Mutational analysis of an antibody Fv against a primate CUB domain-containing protein

The starting design is an antibody Fv that sits across the strands and adjoining loops of its target, a primate CUB domain-containing protein. All structures and binding effects described here, however plausible, are computed rather than measured.

Target sequence: MRLSRAFAWPLLCSIATTVKAPFATAPSDCGGHYTDEYGRIFNYAGPKTECVWIIELNPGEIVTVAIPDLKGFACGKEYVEVLDGPPGSESLDRICKAFSTFYYSSSNIITIKYSREPSHPPTFFEIYYFVDAWSTH

Starting design: VH: QITLKESGPTLVKPTQTLTLTCTFSGFSLSEAVLNVSWIRQPPGKALEWLASIFIHDIIFYNPSLKSRLTVTKDTSKNQVVLTMTNMDPVDTATYYCARDDFSAIDYWGQGTLVTVSS VL: DIQMTQSPSSLSTSVGDRVTITCRASQDILKVLAWYQQKPGKAPKLLIYDADYLQSGVASRFSGSGSGTDFTFTISSLQPEDVATYFCQQGFIDSWTFGQGTKLEIK

The predicted pose of the binder on its target:
């Protein structure tokens, strides 16, 4: 029923000024399933402490993830983890600091996790992803 | 030291095409996780975003101007080029190229004033 | 299209005073807002990004706060070199828009 959450957010589909823009303008959720060629993921600011975003492009496509900045992260209390595939796949990195950092999937799926201690408030961040059908890592 | 420099004509007649080049120093377009944007400012008015070219050559244009704009990147020359067709006196502005690292615009060129008049 | 409205449009105050400028977005933009300083004849300079994060090399007297639609920029103690126009900018959607600016002068 993850597609039903997309139907429950009609305001996201009504932002016509960016019809050709690949970046989502949706409010941040604790996780989600992304299938557009490119997108932007904003951190969830609510009470949940574990969030999982799955980027699934077409078979044969490679996902590039760009993490511009994780400034303000409390190392030891929160982190972002990038998995090469669906949830449970091999971890490419687990980070609490990043500056202009890239990750490349080996397949059409990459998973991003955010985790924090319950007592630590969520830190704002954004992550970009792009299709990279030309890369074979 | 990072710098951006706009170059091109400063006087253009109505209906002509404007071509501006942004040349980068202190970093490489081929090796950097960075985006380049074109932004203009009419005299005494607010800044207006024109276009951005992202990594992997993904390009976004201001929707109100998209039919008039083209952005290209030449990584071998460390340059980004803006082309704007059918210039009109209302397009008179200072044109900036700028760099952003996805977080915000961290470096701006000095700007070049382009006057559109008969 | 997201409209950014700044207040006040101009401000004249004394060295050492606390300065506050506000910016309102026409819709929720989370914290995807930047503040710039622009001196006459110069390009803008980034001061604050993501609403409250200070850019490297920027003096600590500058700060920002807010989320959603209402944002605040503060100079804790105005210095003579702070005479400039200040702009907010949303980066939430691809069509970036800027506030109309606040001209700051010293009496």
């Amino acid at each position: 029923m993850r597609l039903s959450r997309a139907f429950a957010w009609p305001l996201l589909c009504s932002i016509a000024t960016t019809v050709k823009a690949p970046f989502a303008t949706a409010p941040s959720d604790c996780g989600g399933h992304y299938t557009d060629e490119y997108g932007r993921i904003f951190n969830y600011a609510g009470p949940k402490t574990e969030c999982v975003w799955i980027i699934e492009l077409n078979p044969g496509e490679i996902v590039t993830v760009a993490i511009p900045d994780l400034k303000g992260f409390a190392c030891g209390k929160e982190y972002v983890e990038v998995l090469d595939g669906p949830p449970g796949s091999e971890s490419l990195d687990r980070i609490c600091k990043a500056f202009s950092t890239f990750y490349y999937s080996s397949s059409n799926i990459i998973t991003i996790k955010y985790s924090r201690e319950p007592s630590h408030p969520p830190t704002f961040f954004e992550i970009y992803y792009f299709v990279d059908a030309w890369s074979t890592h | 030291q990072i710098t951006l420099k706009e170059s091109g004509p400063t006087l253009v007649k109505p209906t002509q095409t404007l071509t501006l080049t942004c040349t980068f120093s202190g970093f490489s377009l081929s090796e950097a996780v960075l985006n380049v944007s074109w932004i203009r400012q009419p005299p005494g008015k607010a800044l207006e975003w024109l276009a951005s070219i992202f990594i992997h050559d993904i390009i976004f244009y201001n929707p109100s101007l998209k039919s008039r704009l083209t952005v290209t990147k030449d990584t071998s020359k460390n340059q980004v080029v803006l082309t704007m067709t059918n210039m009109d006196p209302v397009d008179t502005a200072t044109y900036y190229c700028a760099r952003d690292d996805f977080s915000a615009i961290d470096y701006w060129g000095q700007g070049t004033l382009v006057t559109v008049s008969s | 299209d997201i409209q950014m409205t700044q207040s006040p449009s101009s401000l004249s105050t004394s060295v050492g005073d606390r300065v506050t400028i506000t910016c309102r977005a026409s819709q929720d933009i989370l914290k995807v807002l930047a503040w710039y300083q622009q001196k006459p004849g110069k390009a803008p300079k980034l001061l604050i990004y993501d609403a409250d994060y200070l850019q490297s090399g920027v003096a600590s007297r500058f700060s920002g706060s807010g989320s959603g639609t209402d944002f605040t920029f503060t100079i804790s103690s105005l210095q003579p070199e702070d005479v400039a126009t200040y702009f907010c900018q949303q980066g939430f959607i691809d069509s970036w828009t800027f506030g109309q600016g606040t001209k700051l002068e010293i009496k």

Numbering is sequential along each chain, and binder residues are labelled VH or VL. VH F102, in CDR-H3, rests against target A66, P68, Y128 and F130, while CDR-H2 covers target F23, Y38 and F130. The VL loops meet target F42, K71 and F124, and the CDR-L3 backbone hydrogen-bonds to target R40. Each candidate is compared with the baseline, the best design so far.

The first candidate, VL Y53T, replaces a CDR-L2 tyrosine that lies against target K71. With this mutation, the Fv is predicted to be a far looser partner. No reliable pose emerges, so the cause is uncertain, but threonine may be too short to support the lysine's aliphatic stem.

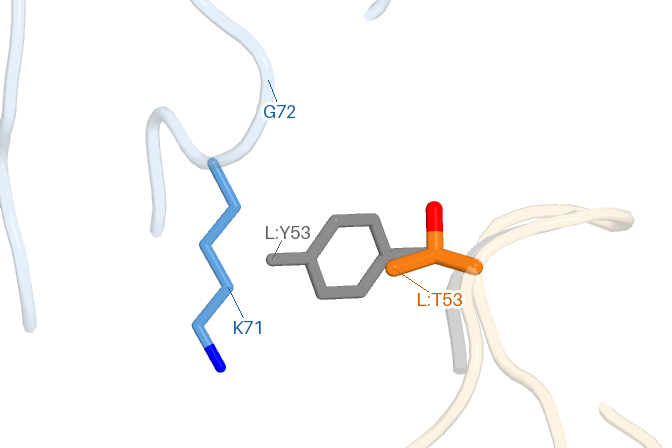
VL Y53T is shown near target K71 and G72, with the old side chain gray, the new one orange and target residues blue. Here and below, any dashes link polar atoms that lie close in one sampled model; the text goes by what most predictions agree on, which may be fewer bonds.

VH D101Y+A104R changes an aspartate that only grazes target P68, F99 and S100, and an alanine with no lasting contact. The prediction makes this pair a winner by a wide margin, and it becomes the baseline. VH Y101 packs against target P68 and F99, VH R104 forms a salt bridge with target D69, and the shifted pose lets VH V33 reach target A66 and P68 and form a backbone hydrogen bond to target S100. Aromatic packing and charge pairing both plausibly help, although their contributions cannot be separated.

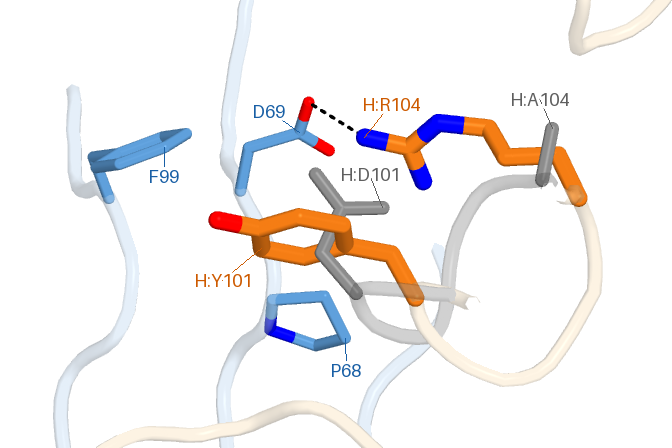
VH D101Y+A104R is shown with target P68, D69 and F99.

VH H56N alters a CDR-H2 histidine touching target F130 and A133. Predicted affinity is similar to that of the baseline, which is retained. Asparagine keeps the contact with target F130, suggesting that neither the imidazole ring nor the contact with target A133 is essential.

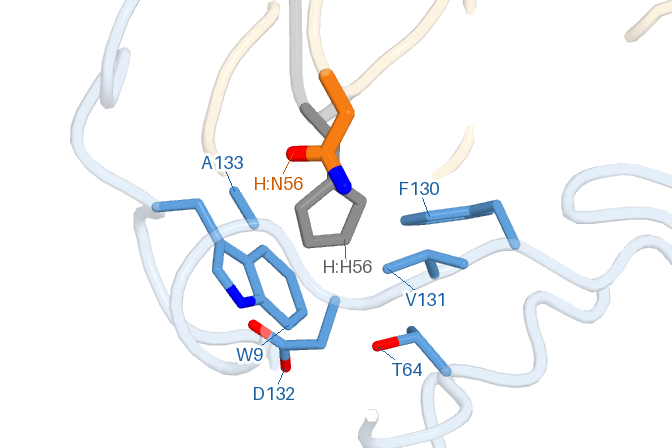
VH H56N is shown with target residues including T64, F130 and A133.

VH S103R + VL L30M replaces a serine hydrogen-bonded to target E126 and a leucine resting on target F42 and F124. The candidate is expected to fall far short of the baseline. The arginine forms a salt bridge with target E126 but also approaches target R40, while the methionine meets target A45, P122, T123 and F124. Charge repulsion and a pose shift that costs VH V33 some packing may outweigh the new bridge, but neither mutation is tested alone.

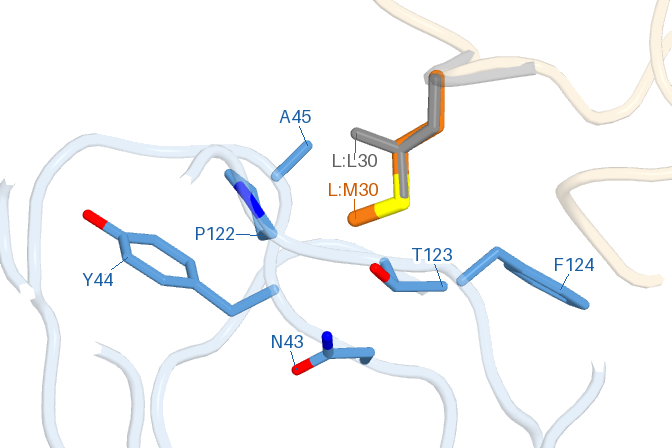
VL L30M is shown with target residues including A45, P122, T123 and F124.

VL F92K changes a CDR-L3 residue whose ring contacts target T25 and F42 and whose backbone hydrogen-bonds to target R40. With lysine installed, modelled binding is much looser. The packing and hydrogen bond disappear, and the lysine merely brushes target R40. A positive charge is probably unwelcome beside that arginine.

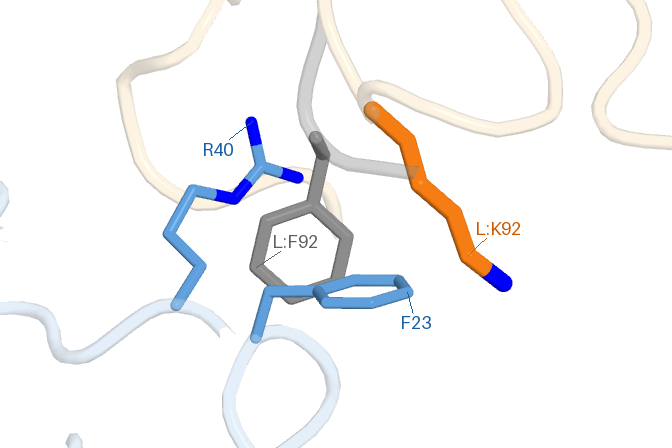
VL F92K is shown with target F23 and R40.

VL Y53Q returns to the tyrosine lying against target K71. In predicted binding, this candidate loses to the baseline. Glutamine makes no persistent contact, the pose moves, and VL Y49 loses its hydrogen bond to target D69. Together with the threonine result, this suggests that the ring offers the lysine a surface that smaller polar side chains cannot.

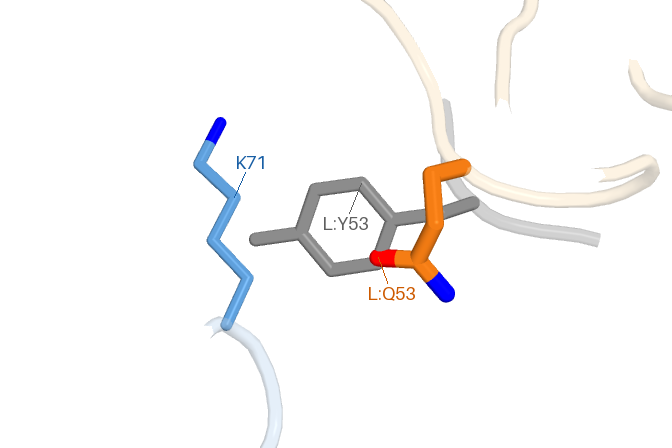
VL Y53Q is shown beside target K71.

VH I58K+F102L alters an isoleucine touching target V19, Y38 and F130 and the phenylalanine seated on target P68, Y128 and F130. Computed affinity is far lower than the baseline's. The complex cannot be placed with confidence, so contacts offer no explanation. Either a charge on this hydrophobic surface or the loss of the central ring could be responsible.

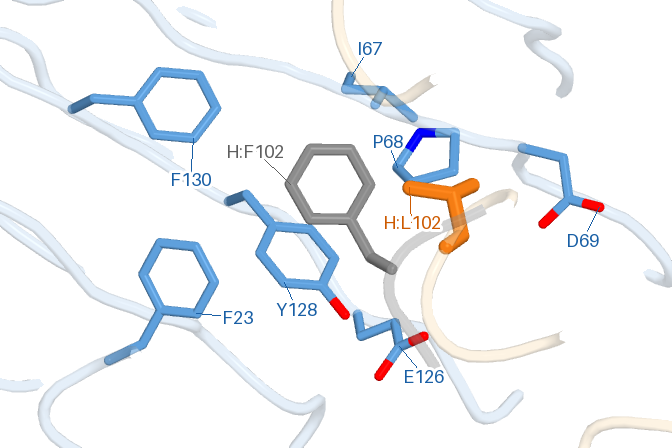
VH F102L is overlaid on the baseline pose near target P68, Y128 and F130.

VL F92T again replaces the phenylalanine that contacts target T25, F42 and R40. This candidate is expected to roughly equal the baseline and is not carried forward. In a shifted pose, threonine packs against target F23 and R40 and hydrogen-bonds to target Y128. The ring therefore appears dispensable, which points to charge or length as the difficulty with lysine.

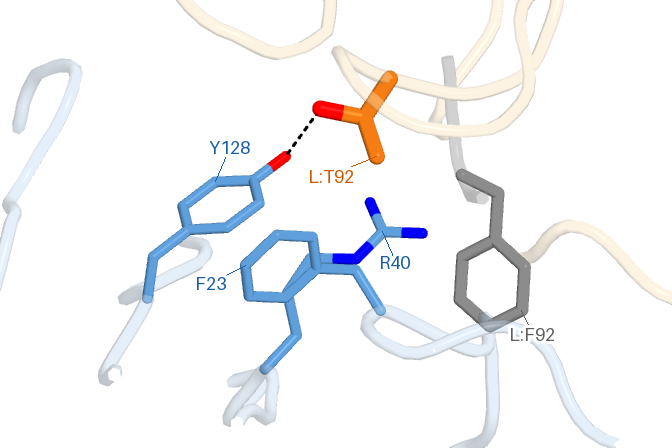
VL F92T is shown with target F23, R40 and Y128.

VH F60I+S103M changes a phenylalanine spanning target V19, A21, P22 and F23, along with the serine bonded to target E126. Together, the mutations are predicted to loosen binding. Isoleucine retains only target A21 and P22, methionine trades the hydrogen bond for packing on target Y128, and VH V33 loses its backbone bond to target S100. Any of these changes may contribute.

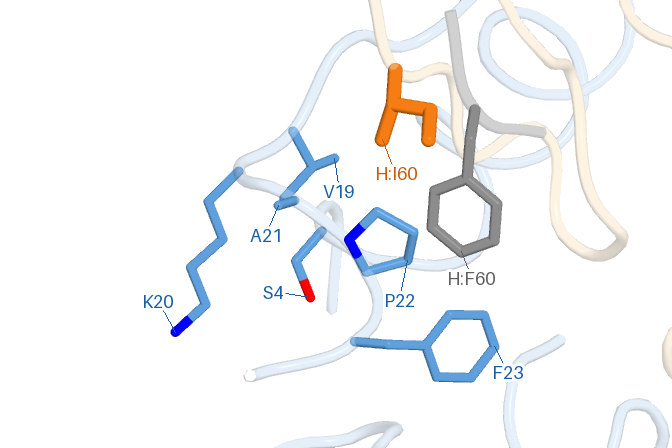
VH F60I is shown with target residues including V19, A21, P22 and F23.

VH A32I enlarges a CDR-H1 alanine that scarcely reaches target S100 and F102. It counts as a winner in predicted binding and joins VH D101Y+A104R in the baseline. Isoleucine settles against target S100, while the pose adjusts and VL F92 leaves target T25. The larger side chain probably fills space that alanine leaves empty.

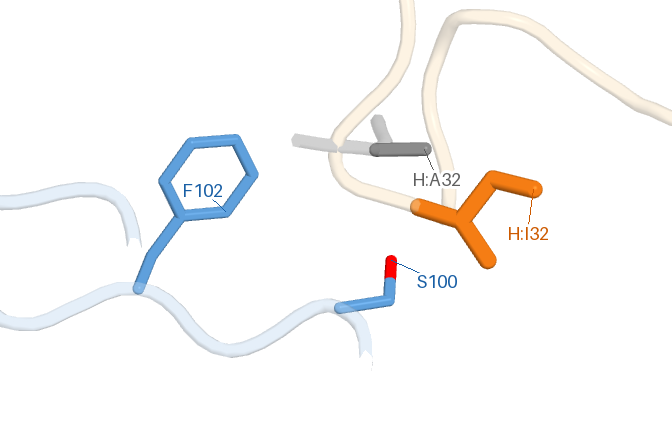
VH A32I is shown with target S100 and F102.

VL K31E reverses the charge of a CDR-L1 lysine lying against target F124. Predicted affinity is far below that of the new baseline. Glutamate keeps that contact and gains a salt bridge with target K71, so its own contacts do not explain the decline. The cost may lie in the altered pose, which separates VH V33 from target S100 and VH Y101 from target P68.

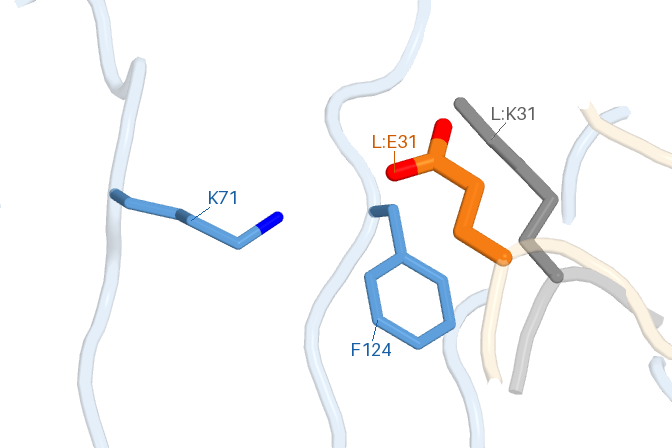
VL K31E is shown with target K71 and F124.

VH I55F + VL K31E combines the same reversal beside target F124 with replacement of an isoleucine touching target F102. The candidate is expected to trail the baseline by a large margin. VH F55 contacts target F130 instead, and the same VH contacts with target S100 and P68 are lost. VL K31E could account for the drop alone, and the added ring does not rescue it.

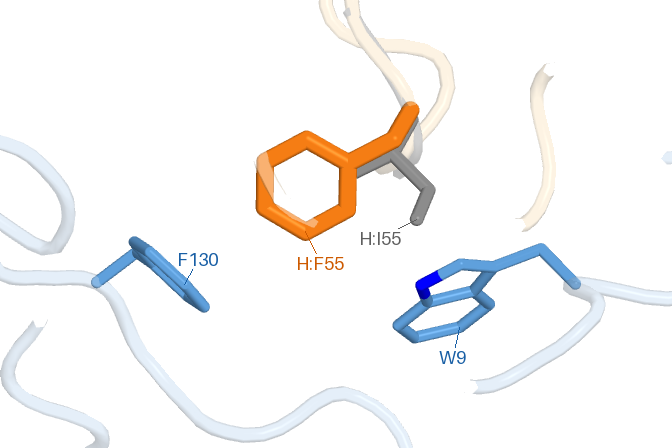
VH I55F is shown with target W9 and F130.

VH Y61M+F102L replaces a tyrosine without stable target contact and the phenylalanine covering target A66, P68, Y128 and F130. The resulting Fv is modelled as a far looser partner. No dependable pose is obtained. VH F102L is the likelier cause, since both candidates containing it behave this way, but it is never isolated.

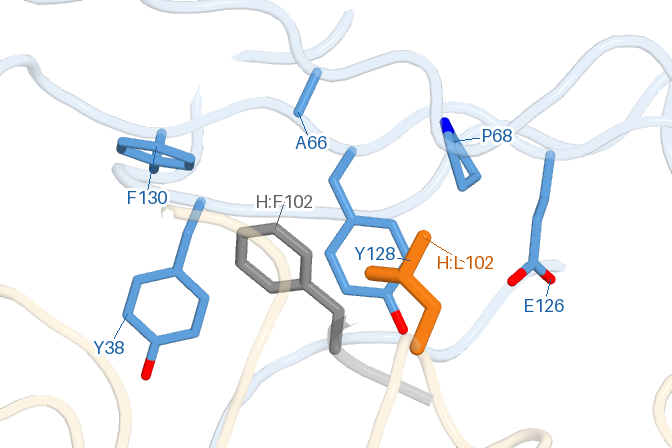
VH F102L is shown with target residues including A66, P68, Y128 and F130.

VH I59K+F60L changes an isoleucine that does not consistently reach the target and a phenylalanine now resting on target Y38. The pair loses to the baseline in predicted binding. Lysine finds no steady partner, leucine only skims target F23, and the shifted pose brings VL D50 near the like-charged target D69. Lost aromatic packing is a plausible cause, consistent with the earlier candidate containing VH F60I, although both carry a second mutation.

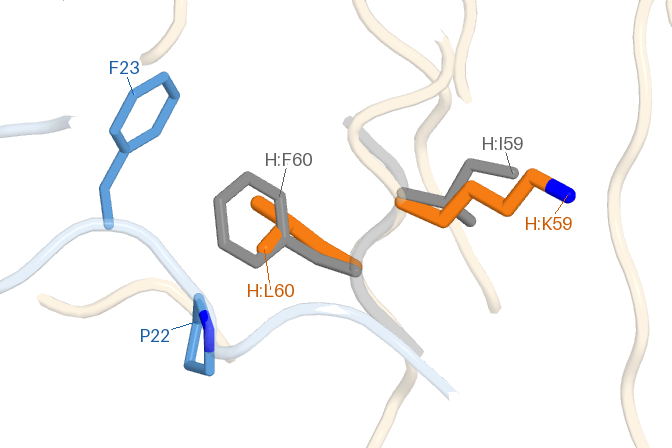
VH I59K+F60L is shown with target P22 and F23.

The best design overall carries VH A32I+D101Y+A104R. Its interface is modelled with confidence, and it is predicted to bind far better than the starting design.

Final design: VH: QITLKESGPTLVKPTQTLTLTCTFSGFSLSEIVLNVSWIRQPPGKALEWLASIFIHDIIFYNPSLKSRLTVTKDTSKNQVVLTMTNMDPVDTATYYCARDYFSRIDYWGQGTLVTVSS VL: DIQMTQSPSSLSTSVGDRVTITCRASQDILKVLAWYQQKPGKAPKLLIYDADYLQSGVASRFSGSGSGTDFTFTISSLQPEDVATYFCQQGFIDSWTFGQGTKLEIK

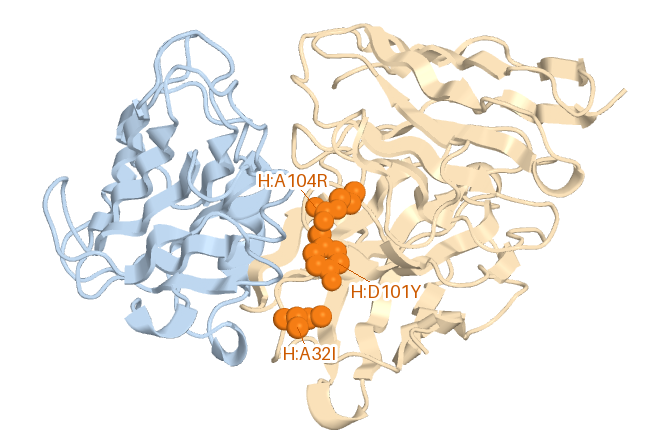
The final complex is shown with the target pale blue, the binder pale orange and the side chains of VH A32I+D101Y+A104R as orange spheres.

For this target, the predictions favor a hydrophobic center flanked by matched polar contacts. In CDR-H3, this means a ring at VH 102 over target P68, Y128 and F130, together with VH Y101 against target P68 and F99 and VH R104 opposite target D69. A small hydrogen-bonding residue at VH 103 appears to suit target E126. VH I32 and V33 supply aliphatic packing around target S100, and aromatic residues are preferred at VL 53, against target K71, and probably at VH 60.

VH 56 tolerates asparagine and VL 92 tolerates threonine. The predictions disfavor lysine at VL 92, glutamate at VL 31 and smaller polar residues at VL 53. They also caution against adding a salt bridge at the expense of existing packing, particularly around target P68 and S100.